# Mutating a nanobody against a Rhizobium AsnC family regulator

The target is an AsnC family transcriptional regulator from Rhizobium.

Target sequence: MKPIFVQLQCAPGRTYEVADAIYQTELVSELYSTSGEYDLLLKVYIKDEQDIGIFINDNIAKIPGIVRSLTTLTFQAF

Starting nanobody, numbered sequentially along the chain: DVQLVESGGGLVQPGGSLRLSCAASGDTSRIRNNGWYRQAPGKQRELVATIIIDGTTIYADSVKGRFTISRDNAKNTVYLQMNSLRPEDTAVYYCNALVLGPDGRFKRYWGQGTLVTVSS

Structure prediction before any mutation:
């Protein structure tokens, strides 16, 4: 299992609705409200062999109210 | 932390009505959403209704027109008015709060649930 970080930009007024839907997936470890271009930051653990694009598409991107997402991968460089 | 206590569940005939209450205590000023979820035996828990801090309401399609979520901020209490009840509405109903902590982290709090049984 390895962590990835996903930032979500939400439609105006829908951030808390999206946050609730994210928790309903039961896939998110941590969820934060953020400032700037994005509204939410998710920490998610995925299996090492998991296709990240498929994971995001199947579990996150279909949630109503998400305008765009940015996924940050992690590396075991340290 | 936030504590949630549901009440108002019970046995009701098809077509009947019930009003569920969810009293919140603790650090309630940081609640951003209140919701009702339900779980029937052998099924996954599903959203019934959500009320957002700005007053926006969201309903599952299966309950639209029959259920109404509302909030009394003075009492820190959220209600679910359930009308025209059907046997498929039988479930344990859980209230929920989505809280935005001072560190920017969201947390969800759940009540213990109240049973609603709809049968003749």
């Amino acid at each position: 299992m390895k962590p990835i970080f996903v930032q979500l930009q939400c439609a105006p007024g829908r951030t808390y609705e999206v946050a609730d839907a994210i928790y309903q997936t039961e896939l998110v470890s941590e969820l934060y409200s953020t400032s700037g271009e994005y509204d939410l930051l998710l920490k998610v653990y995925i299996k090492d062999e998991q296709d990240i694009g498929i994971f995001i598409n199947d579990n996150i991107a279909k949630i109503p109210g998400i305008v765009r997402s940015l996924t940050t991968l992690t590396f075991q460089a340290f | 932390d936030v504590q949630l206590v549901e009440s108002g569940g019970g046995l009701v005939q098809p077509g009947g009505s019930l009003r569920l209450s969810c009293a919140a205590s603790g650090d309630t000023s940081r609640i951003r959403n209140n919701g009702w979820y339900r779980q029937a035996p052998g099924k996954q828990r599903e959203l019934v209704a959500t009320i957002i801090i700005d007053g926006t309401t969201i309903y599952a399609d299966s309950v639209k027109g029959r259920f109404t979520i509302s909030r009394d901020n003075a009492k820190n209490t959220v209600y679910l008015q359930m009308n025209s009840l059907r046997p498929e509405d039988t479930a344990v109903y859980y209230c929920n709060a989505l809280v935005l902590g001072p560190d920017g982290r969201f947390k969800r709090y759940w009540g213990q649930g109240t049973l609603v049984t709809v049968s003749s």

All structures and changes in binding described here are computed predictions, not measurements.

## Round 1

Is mutating the binder's arginine 108 to glycine, in CDR3, favourable for binding?

Result: Yes, it is predicted to be favourable, and Gly108 enters the running best. The arginine packed against target Tyr23, whereas glycine hydrogen-bonds to it through the backbone. Binder Phe106 loses its hold on Tyr23, but binder Leu98 gains target Asp20 and binder Trp110 gains target Gln24. Removing the side chain may let the loop settle closer to this helix.

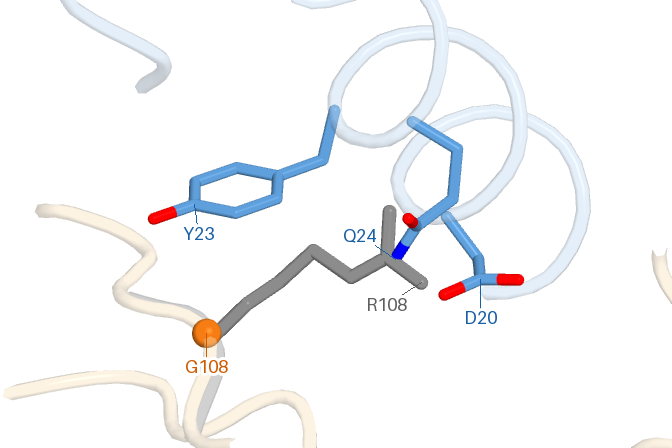
Arginine 108 to glycine near target Asp20, Tyr23 and Gln24, with the old side chain gray, the new residue orange and the target's residues blue. Each close-up shows one of several predicted models, with close polar atoms joined by dashes; the description keeps to bonds found in a majority of the models.

## Round 2

After threonine 50 to aspartate in CDR2 and phenylalanine 106 to methionine in CDR3, how well does the nanobody bind?

Result: Probably far less well, and the pair is dropped. No reliable complex is predicted. Thr50 lay beside target Asp20, which could repel another acid. Phe106 nestled against target Tyr16, Ala19, Leu31, Tyr32, Ser33 and Leu40, a site that flexible methionine may fill poorly. Either mutation could be responsible.

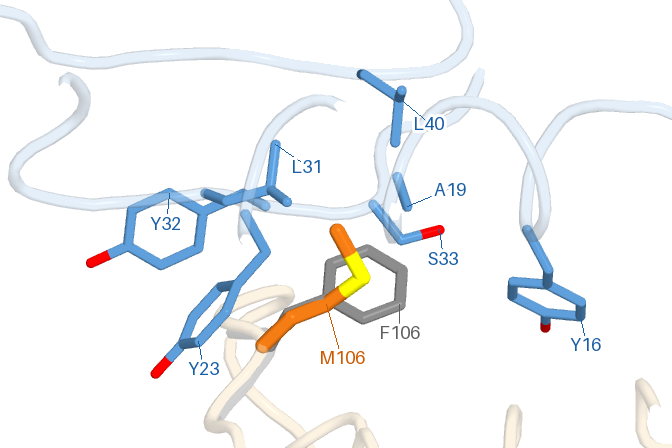
Phenylalanine 106 to methionine, overlaid on the earlier pose, with target Tyr16, Ala19, Tyr23, Leu31, Tyr32, Ser33 and Leu40.

## Round 3

Does asparagine 33 to leucine, in CDR1, strengthen, weaken or preserve binding?

Result: It strengthens it, by this estimate, and Leu33 joins the running best. Leucine gives up asparagine's hydrogen bond to the backbone of target Tyr16, but packs against both Tyr16 and Asp20. Binder Asn96 gains a hydrogen bond to Asp20, while binder Ile52 leaves target Glu17. Nonpolar packing seems worth more here than the lost bond.

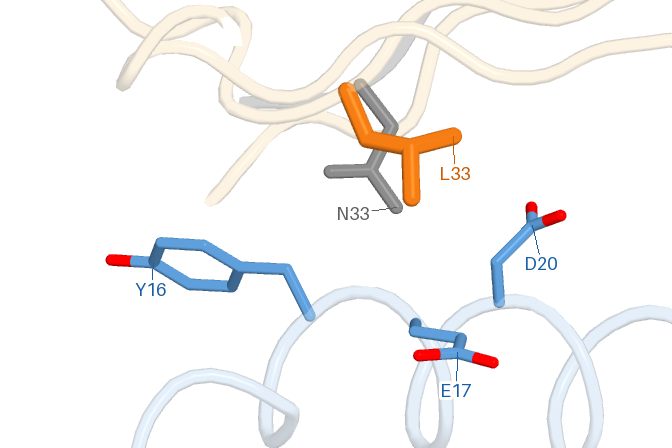
Asparagine 33 to leucine, with target Tyr16, Glu17 and Asp20.

## Round 4

Is lysine 107 to arginine, in CDR3, a gain, a loss or neutral for binding?

Result: Neutral in the prediction, so Lys107 stays. Both side chains are positive and only graze target Tyr23, so the swap changes little at the interface.

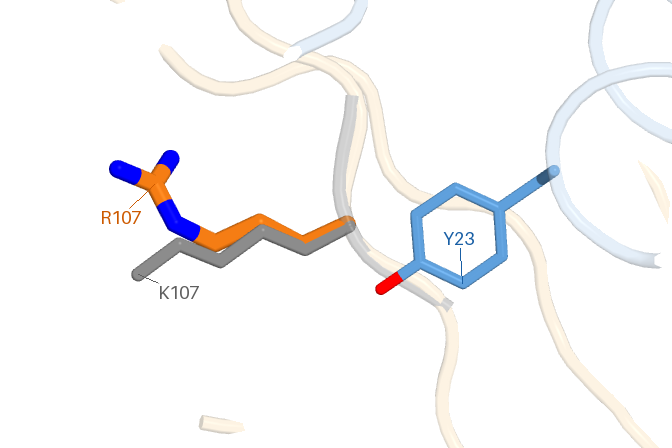
Lysine 107 to arginine, with target Tyr23.

## Round 5

Does leucine 33 to phenylalanine hurt binding?

Result: Yes, predicted binding suffers badly, and Leu33 stays. The ring keeps contact with target Asp20 but trades Tyr16 for Glu17. It may be too bulky for the space leucine occupies against the helix.

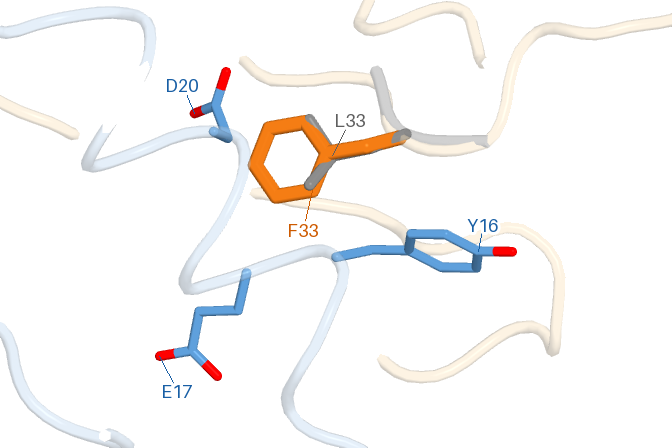
Leucine 33 to phenylalanine, with target Tyr16, Glu17 and Asp20.

## Round 6

What is the binding outcome of leucine 33 to tyrosine?

Result: A large predicted reduction, so it is set aside. Tyrosine retains leucine's contacts with target Tyr16 and Asp20, adds Glu17 and hydrogen-bonds to Asp20. These contacts do not explain the loss, though both aromatic rings faring poorly suggests a size limit.

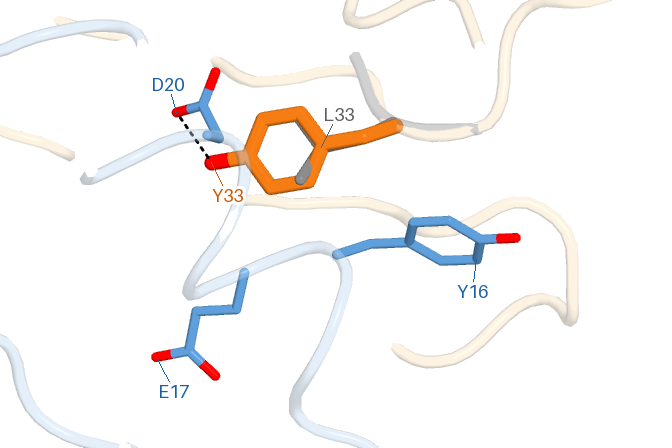
Leucine 33 to tyrosine, with target Tyr16, Glu17 and Asp20.

## Round 7

Is arginine 105 to glycine, in CDR3, a favourable change?

Result: No, it is predicted to be unfavourable, and Arg105 remains. In the running best, arginine hydrogen-bonds to the backbone of target Ser29 and lies along Glu30 and Tyr32. Glycine merely brushes target Leu31 and Tyr32. The long, positive side chain appears to suit this strand and its acidic residue.

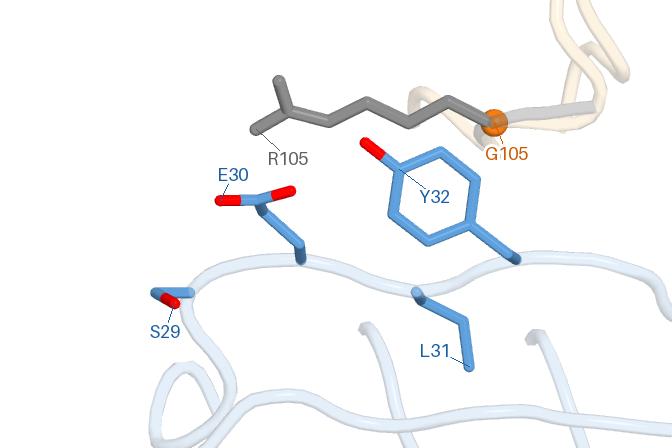
Arginine 105 to glycine, with target Ser29, Glu30, Leu31 and Tyr32.

## Round 8

After arginine 32 to tyrosine, in CDR1, how well does the nanobody bind?

Result: Probably far less well, so Arg32 stays. The arginine packed against target Tyr16. The variant is modelled in a different pose, where tyrosine hydrogen-bonds to target Asp51 and touches Gly53. This shift suggests that Arg32 helps hold the original arrangement.

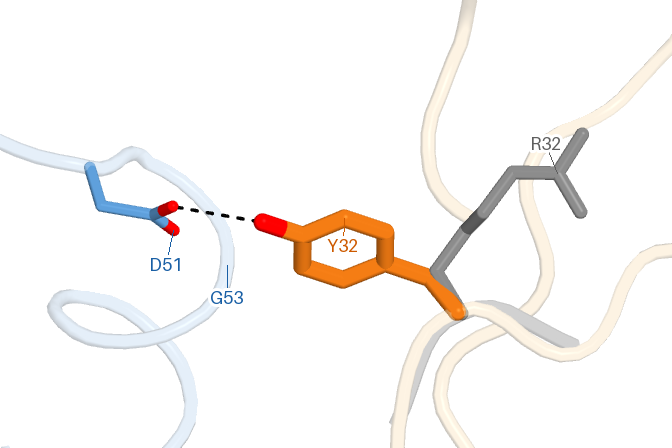
Arginine 32 to tyrosine, with the old binder overlaid on the new pose, near target Asp51 and Gly53.

## Round 9

Do asparagine 34 to isoleucine in CDR1 and glycine 104 to glutamate in CDR3 together strengthen, weaken or preserve binding?

Result: They preserve it, by this estimate, and are not adopted. Neither residue at 34 makes lasting target contact, and Glu104 keeps glycine's backbone hydrogen bond with target Ser33. Binder Arg32 gains a hydrogen bond to target Tyr16, and binder Asn96 switches from target Asp20 to Gln24, with no evident net benefit.

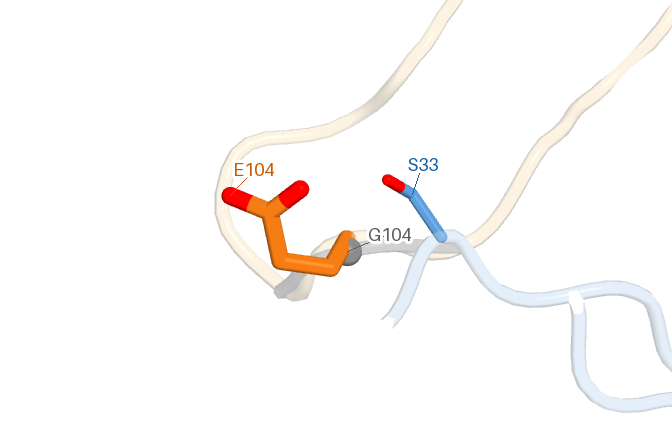
Glycine 104 to glutamate, with target Ser33.

## Round 10

Is leucine 33 to serine a gain, a loss or neutral?

Result: A predicted loss, and Leu33 remains. Serine hydrogen-bonds to target Asp20 but gives up leucine's packing on Tyr16 and Asp20. Binder Asn96 loses its bond to Asp20, while binder Ile52 regains target Glu17. A small polar group seems a poor substitute for nonpolar surface here.

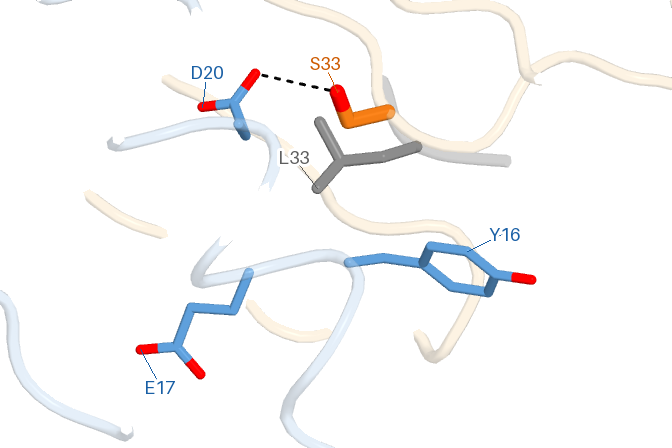
Leucine 33 to serine, with target Tyr16, Glu17 and Asp20.

## Round 11

Does isoleucine 52 to leucine, in CDR2, hurt binding?

Result: No, it is predicted to be essentially neutral, and Ile52 stays. Isoleucine rests on target Tyr16, while leucine only skims Gly13, Tyr16 and Glu17. That particular packing seems to contribute little.

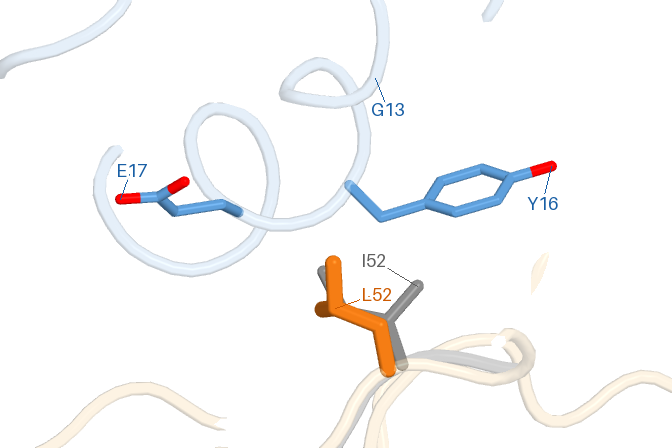
Isoleucine 52 to leucine, with target Gly13, Tyr16 and Glu17.

## Round 12

What does leucine 98 to valine, in CDR3, do to binding?

Result: It brings a large predicted reduction and is dropped. Leucine spans target Ala19, Asp20 and Tyr23, whereas the shorter valine reaches only Asp20. Being nonpolar is apparently not enough without the reach.

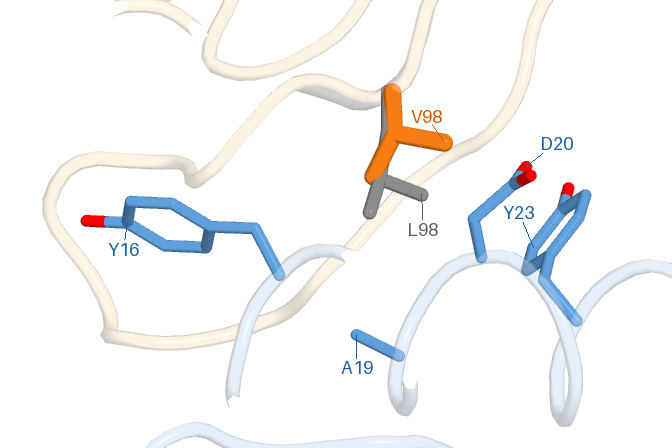
Leucine 98 to valine, with target Tyr16, Ala19, Asp20 and Tyr23.

## Round 13

Is glycine 104 to serine favourable for binding?

Result: It is neither favourable nor harmful in the prediction, and Gly104 stays. The hydrogen bond with target Ser33 persists. It joins backbone to backbone, which probably explains why serine and glutamate are both tolerated.

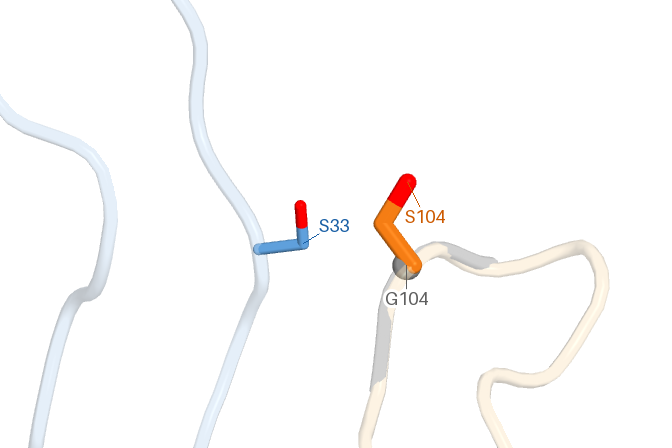
Glycine 104 to serine, with target Ser33.

## Round 14

After leucine 98 to histidine, how well does the nanobody bind?

Result: Probably far less well, so Leu98 stays. The variant has no dependable pose from which to read contacts. A flat, polar ring plausibly fits badly where leucine met target Ala19, Asp20 and Tyr23.

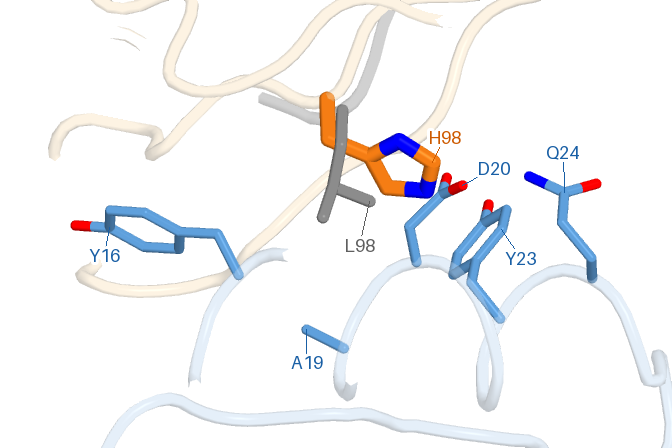
Leucine 98 to histidine, overlaid on the earlier pose, with target Tyr16, Ala19, Asp20, Tyr23 and Gln24.

## Round 15

Does glycine 108 to alanine strengthen, weaken or preserve binding?

Result: It weakens it, by this estimate, and Gly108 remains. Alanine packs against target Tyr23, as arginine did, and the backbone hydrogen bond disappears. Even a methyl group seems to obstruct the close approach that glycine allows.

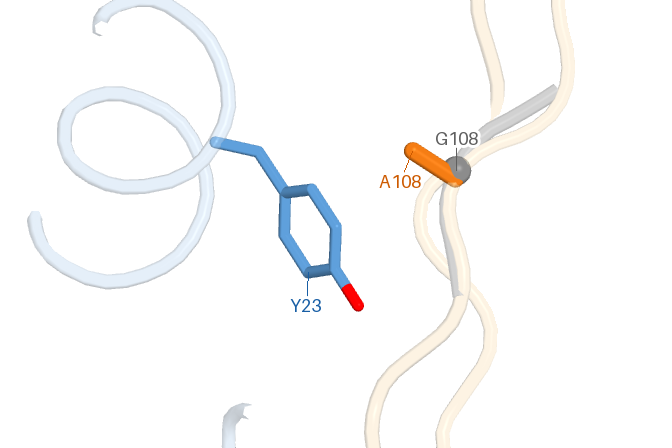
Glycine 108 to alanine, with target Tyr23.

## Round 16

Are leucine 100 to tyrosine and glycine 104 to asparagine, both in CDR3, together a gain, a loss or neutral?

Result: A large predicted loss, and neither is kept. Tyr100 packs on target Ser33 as leucine did, but Asn104 lacks glycine's backbone bond to it. Binder Arg105 also loses its bond to target Ser29. The loop may be lifting off the strand, though neither mutation can be singled out.

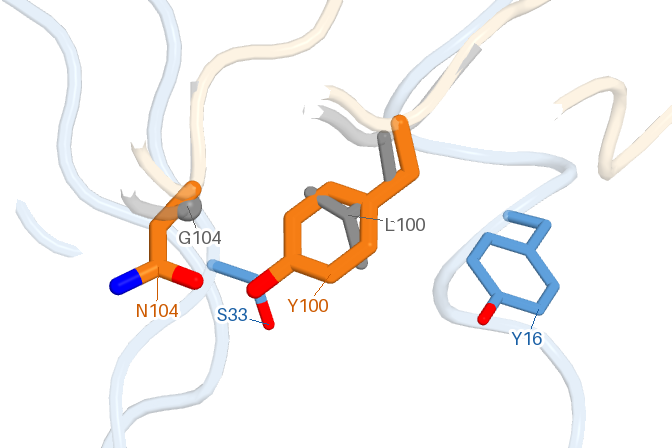
Glycine 104 to asparagine and leucine 100 to tyrosine, with target Tyr16 and Ser33.

## Round 17

Does leucine 98 to asparagine hurt binding?

Result: Yes, predicted binding suffers severely, and Leu98 stays. The variant cannot be placed on the target with confidence. Asparagine resembles leucine in shape but is polar, so the patch around target Ala19 and Tyr23 likely needs nonpolar character as well as reach.

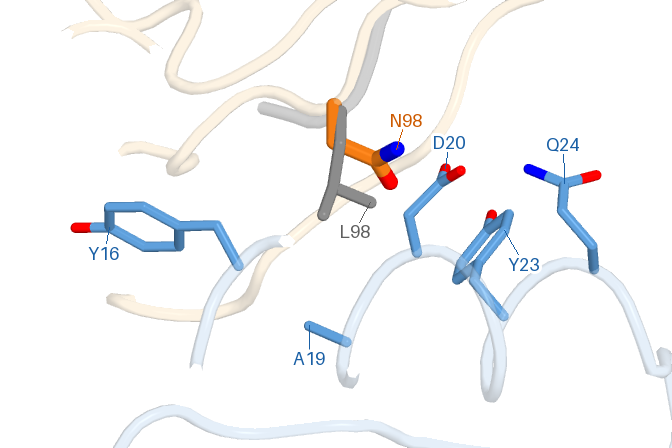
Leucine 98 to asparagine, overlaid on the earlier pose, with target Tyr16, Ala19, Asp20, Tyr23 and Gln24.

## Round 18

What is the binding outcome of leucine 33 to valine together with threonine 50 to lysine?

Result: A predicted improvement, and both enter the running best. Valine keeps leucine's packing on target Tyr16 and Asp20. Thr50 had no stable contact, but lysine forms a salt bridge with Asp20, plausibly replacing the hydrogen bonds that binder Tyr37 and Asn96 lose to that acid.

Asn96 now bonds to target Gln24, which binder Trp110 leaves. Binder Arg32 gains a hydrogen bond to target Tyr16, and binder Ile52 touches target Glu17 again. This round alone cannot divide the credit between the mutations.

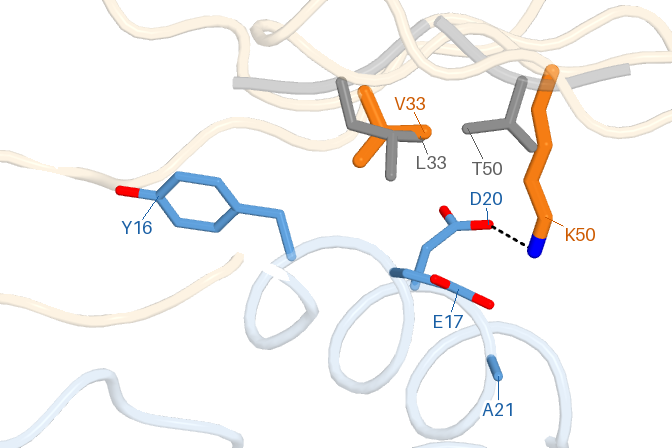
Leucine 33 to valine and threonine 50 to lysine, with target Tyr16, Glu17, Asp20 and Ala21.

## Round 19

Is valine 33 to leucine, combined with lysine 107 to arginine, favourable for binding?

Result: It is predicted to be neutral, so the running best stands. Unlike valine, leucine here packs only on target Asp20, while binder Ile52 picks up target Tyr16. Position 107 still only grazes target Tyr23. Since Arg107 was neutral alone, valine and leucine appear interchangeable, pointing to Lys50 as the likely source of the previous gain.

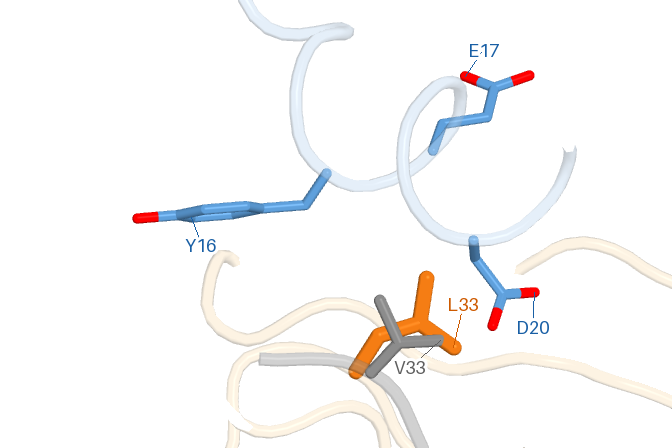
Valine 33 to leucine, with target Tyr16, Glu17 and Asp20.

## What this target wants from a binder

The best design overall comes from round 18 and carries asparagine 33 to valine, threonine 50 to lysine and arginine 108 to glycine. It is predicted to bind far better than the starting nanobody, with a confidently modelled interface.

Final sequence: DVQLVESGGGLVQPGGSLRLSCAASGDTSRIRVNGWYRQAPGKQRELVAKIIIDGTTIYADSVKGRFTISRDNAKNTVYLQMNSLRPEDTAVYYCNALVLGPDGRFKGYWGQGTLVTVSS

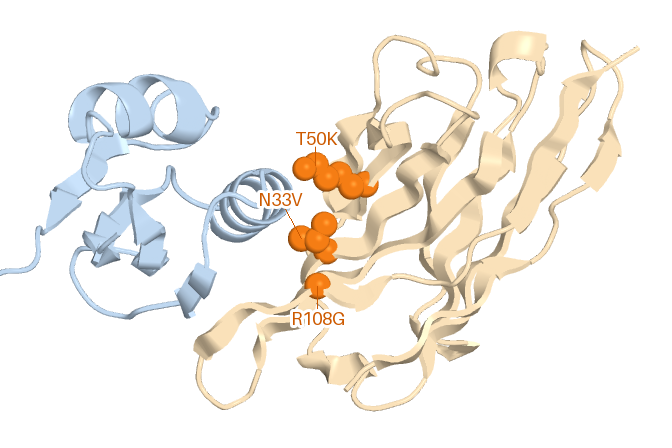
The whole final complex, with the target pale blue, the binder pale orange and the side chains that differ from the start as orange spheres.

Along the target's helix, the predictions favor a modest aliphatic side chain, valine or leucine, at binder position 33, and leucine at 98 to span target Ala19, Asp20 and Tyr23. They also favor Lys50 opposite target Asp20, Arg32 against target Tyr16, and Gly108, whose backbone bonds to target Tyr23.

Along the target's strand, they favor keeping Arg105 over target Ser29, Glu30 and Tyr32, and the backbone bonds from binder positions 104 and 106 to target Ser33 and Leu31. Phe106 bridges helix and strand and looks central, although it is never mutated alone. Binder positions 34, 52 and 107 tolerate the substitutions tried, and 104 accepts serine or glutamate.

The predictions argue against aromatic rings or serine at binder position 33, shorter or polar residues at 98, tyrosine at 32, glycine at 105 and even a small side chain at 108. Asp50 with Met106, and Tyr100 with Asn104, are disfavored as pairs.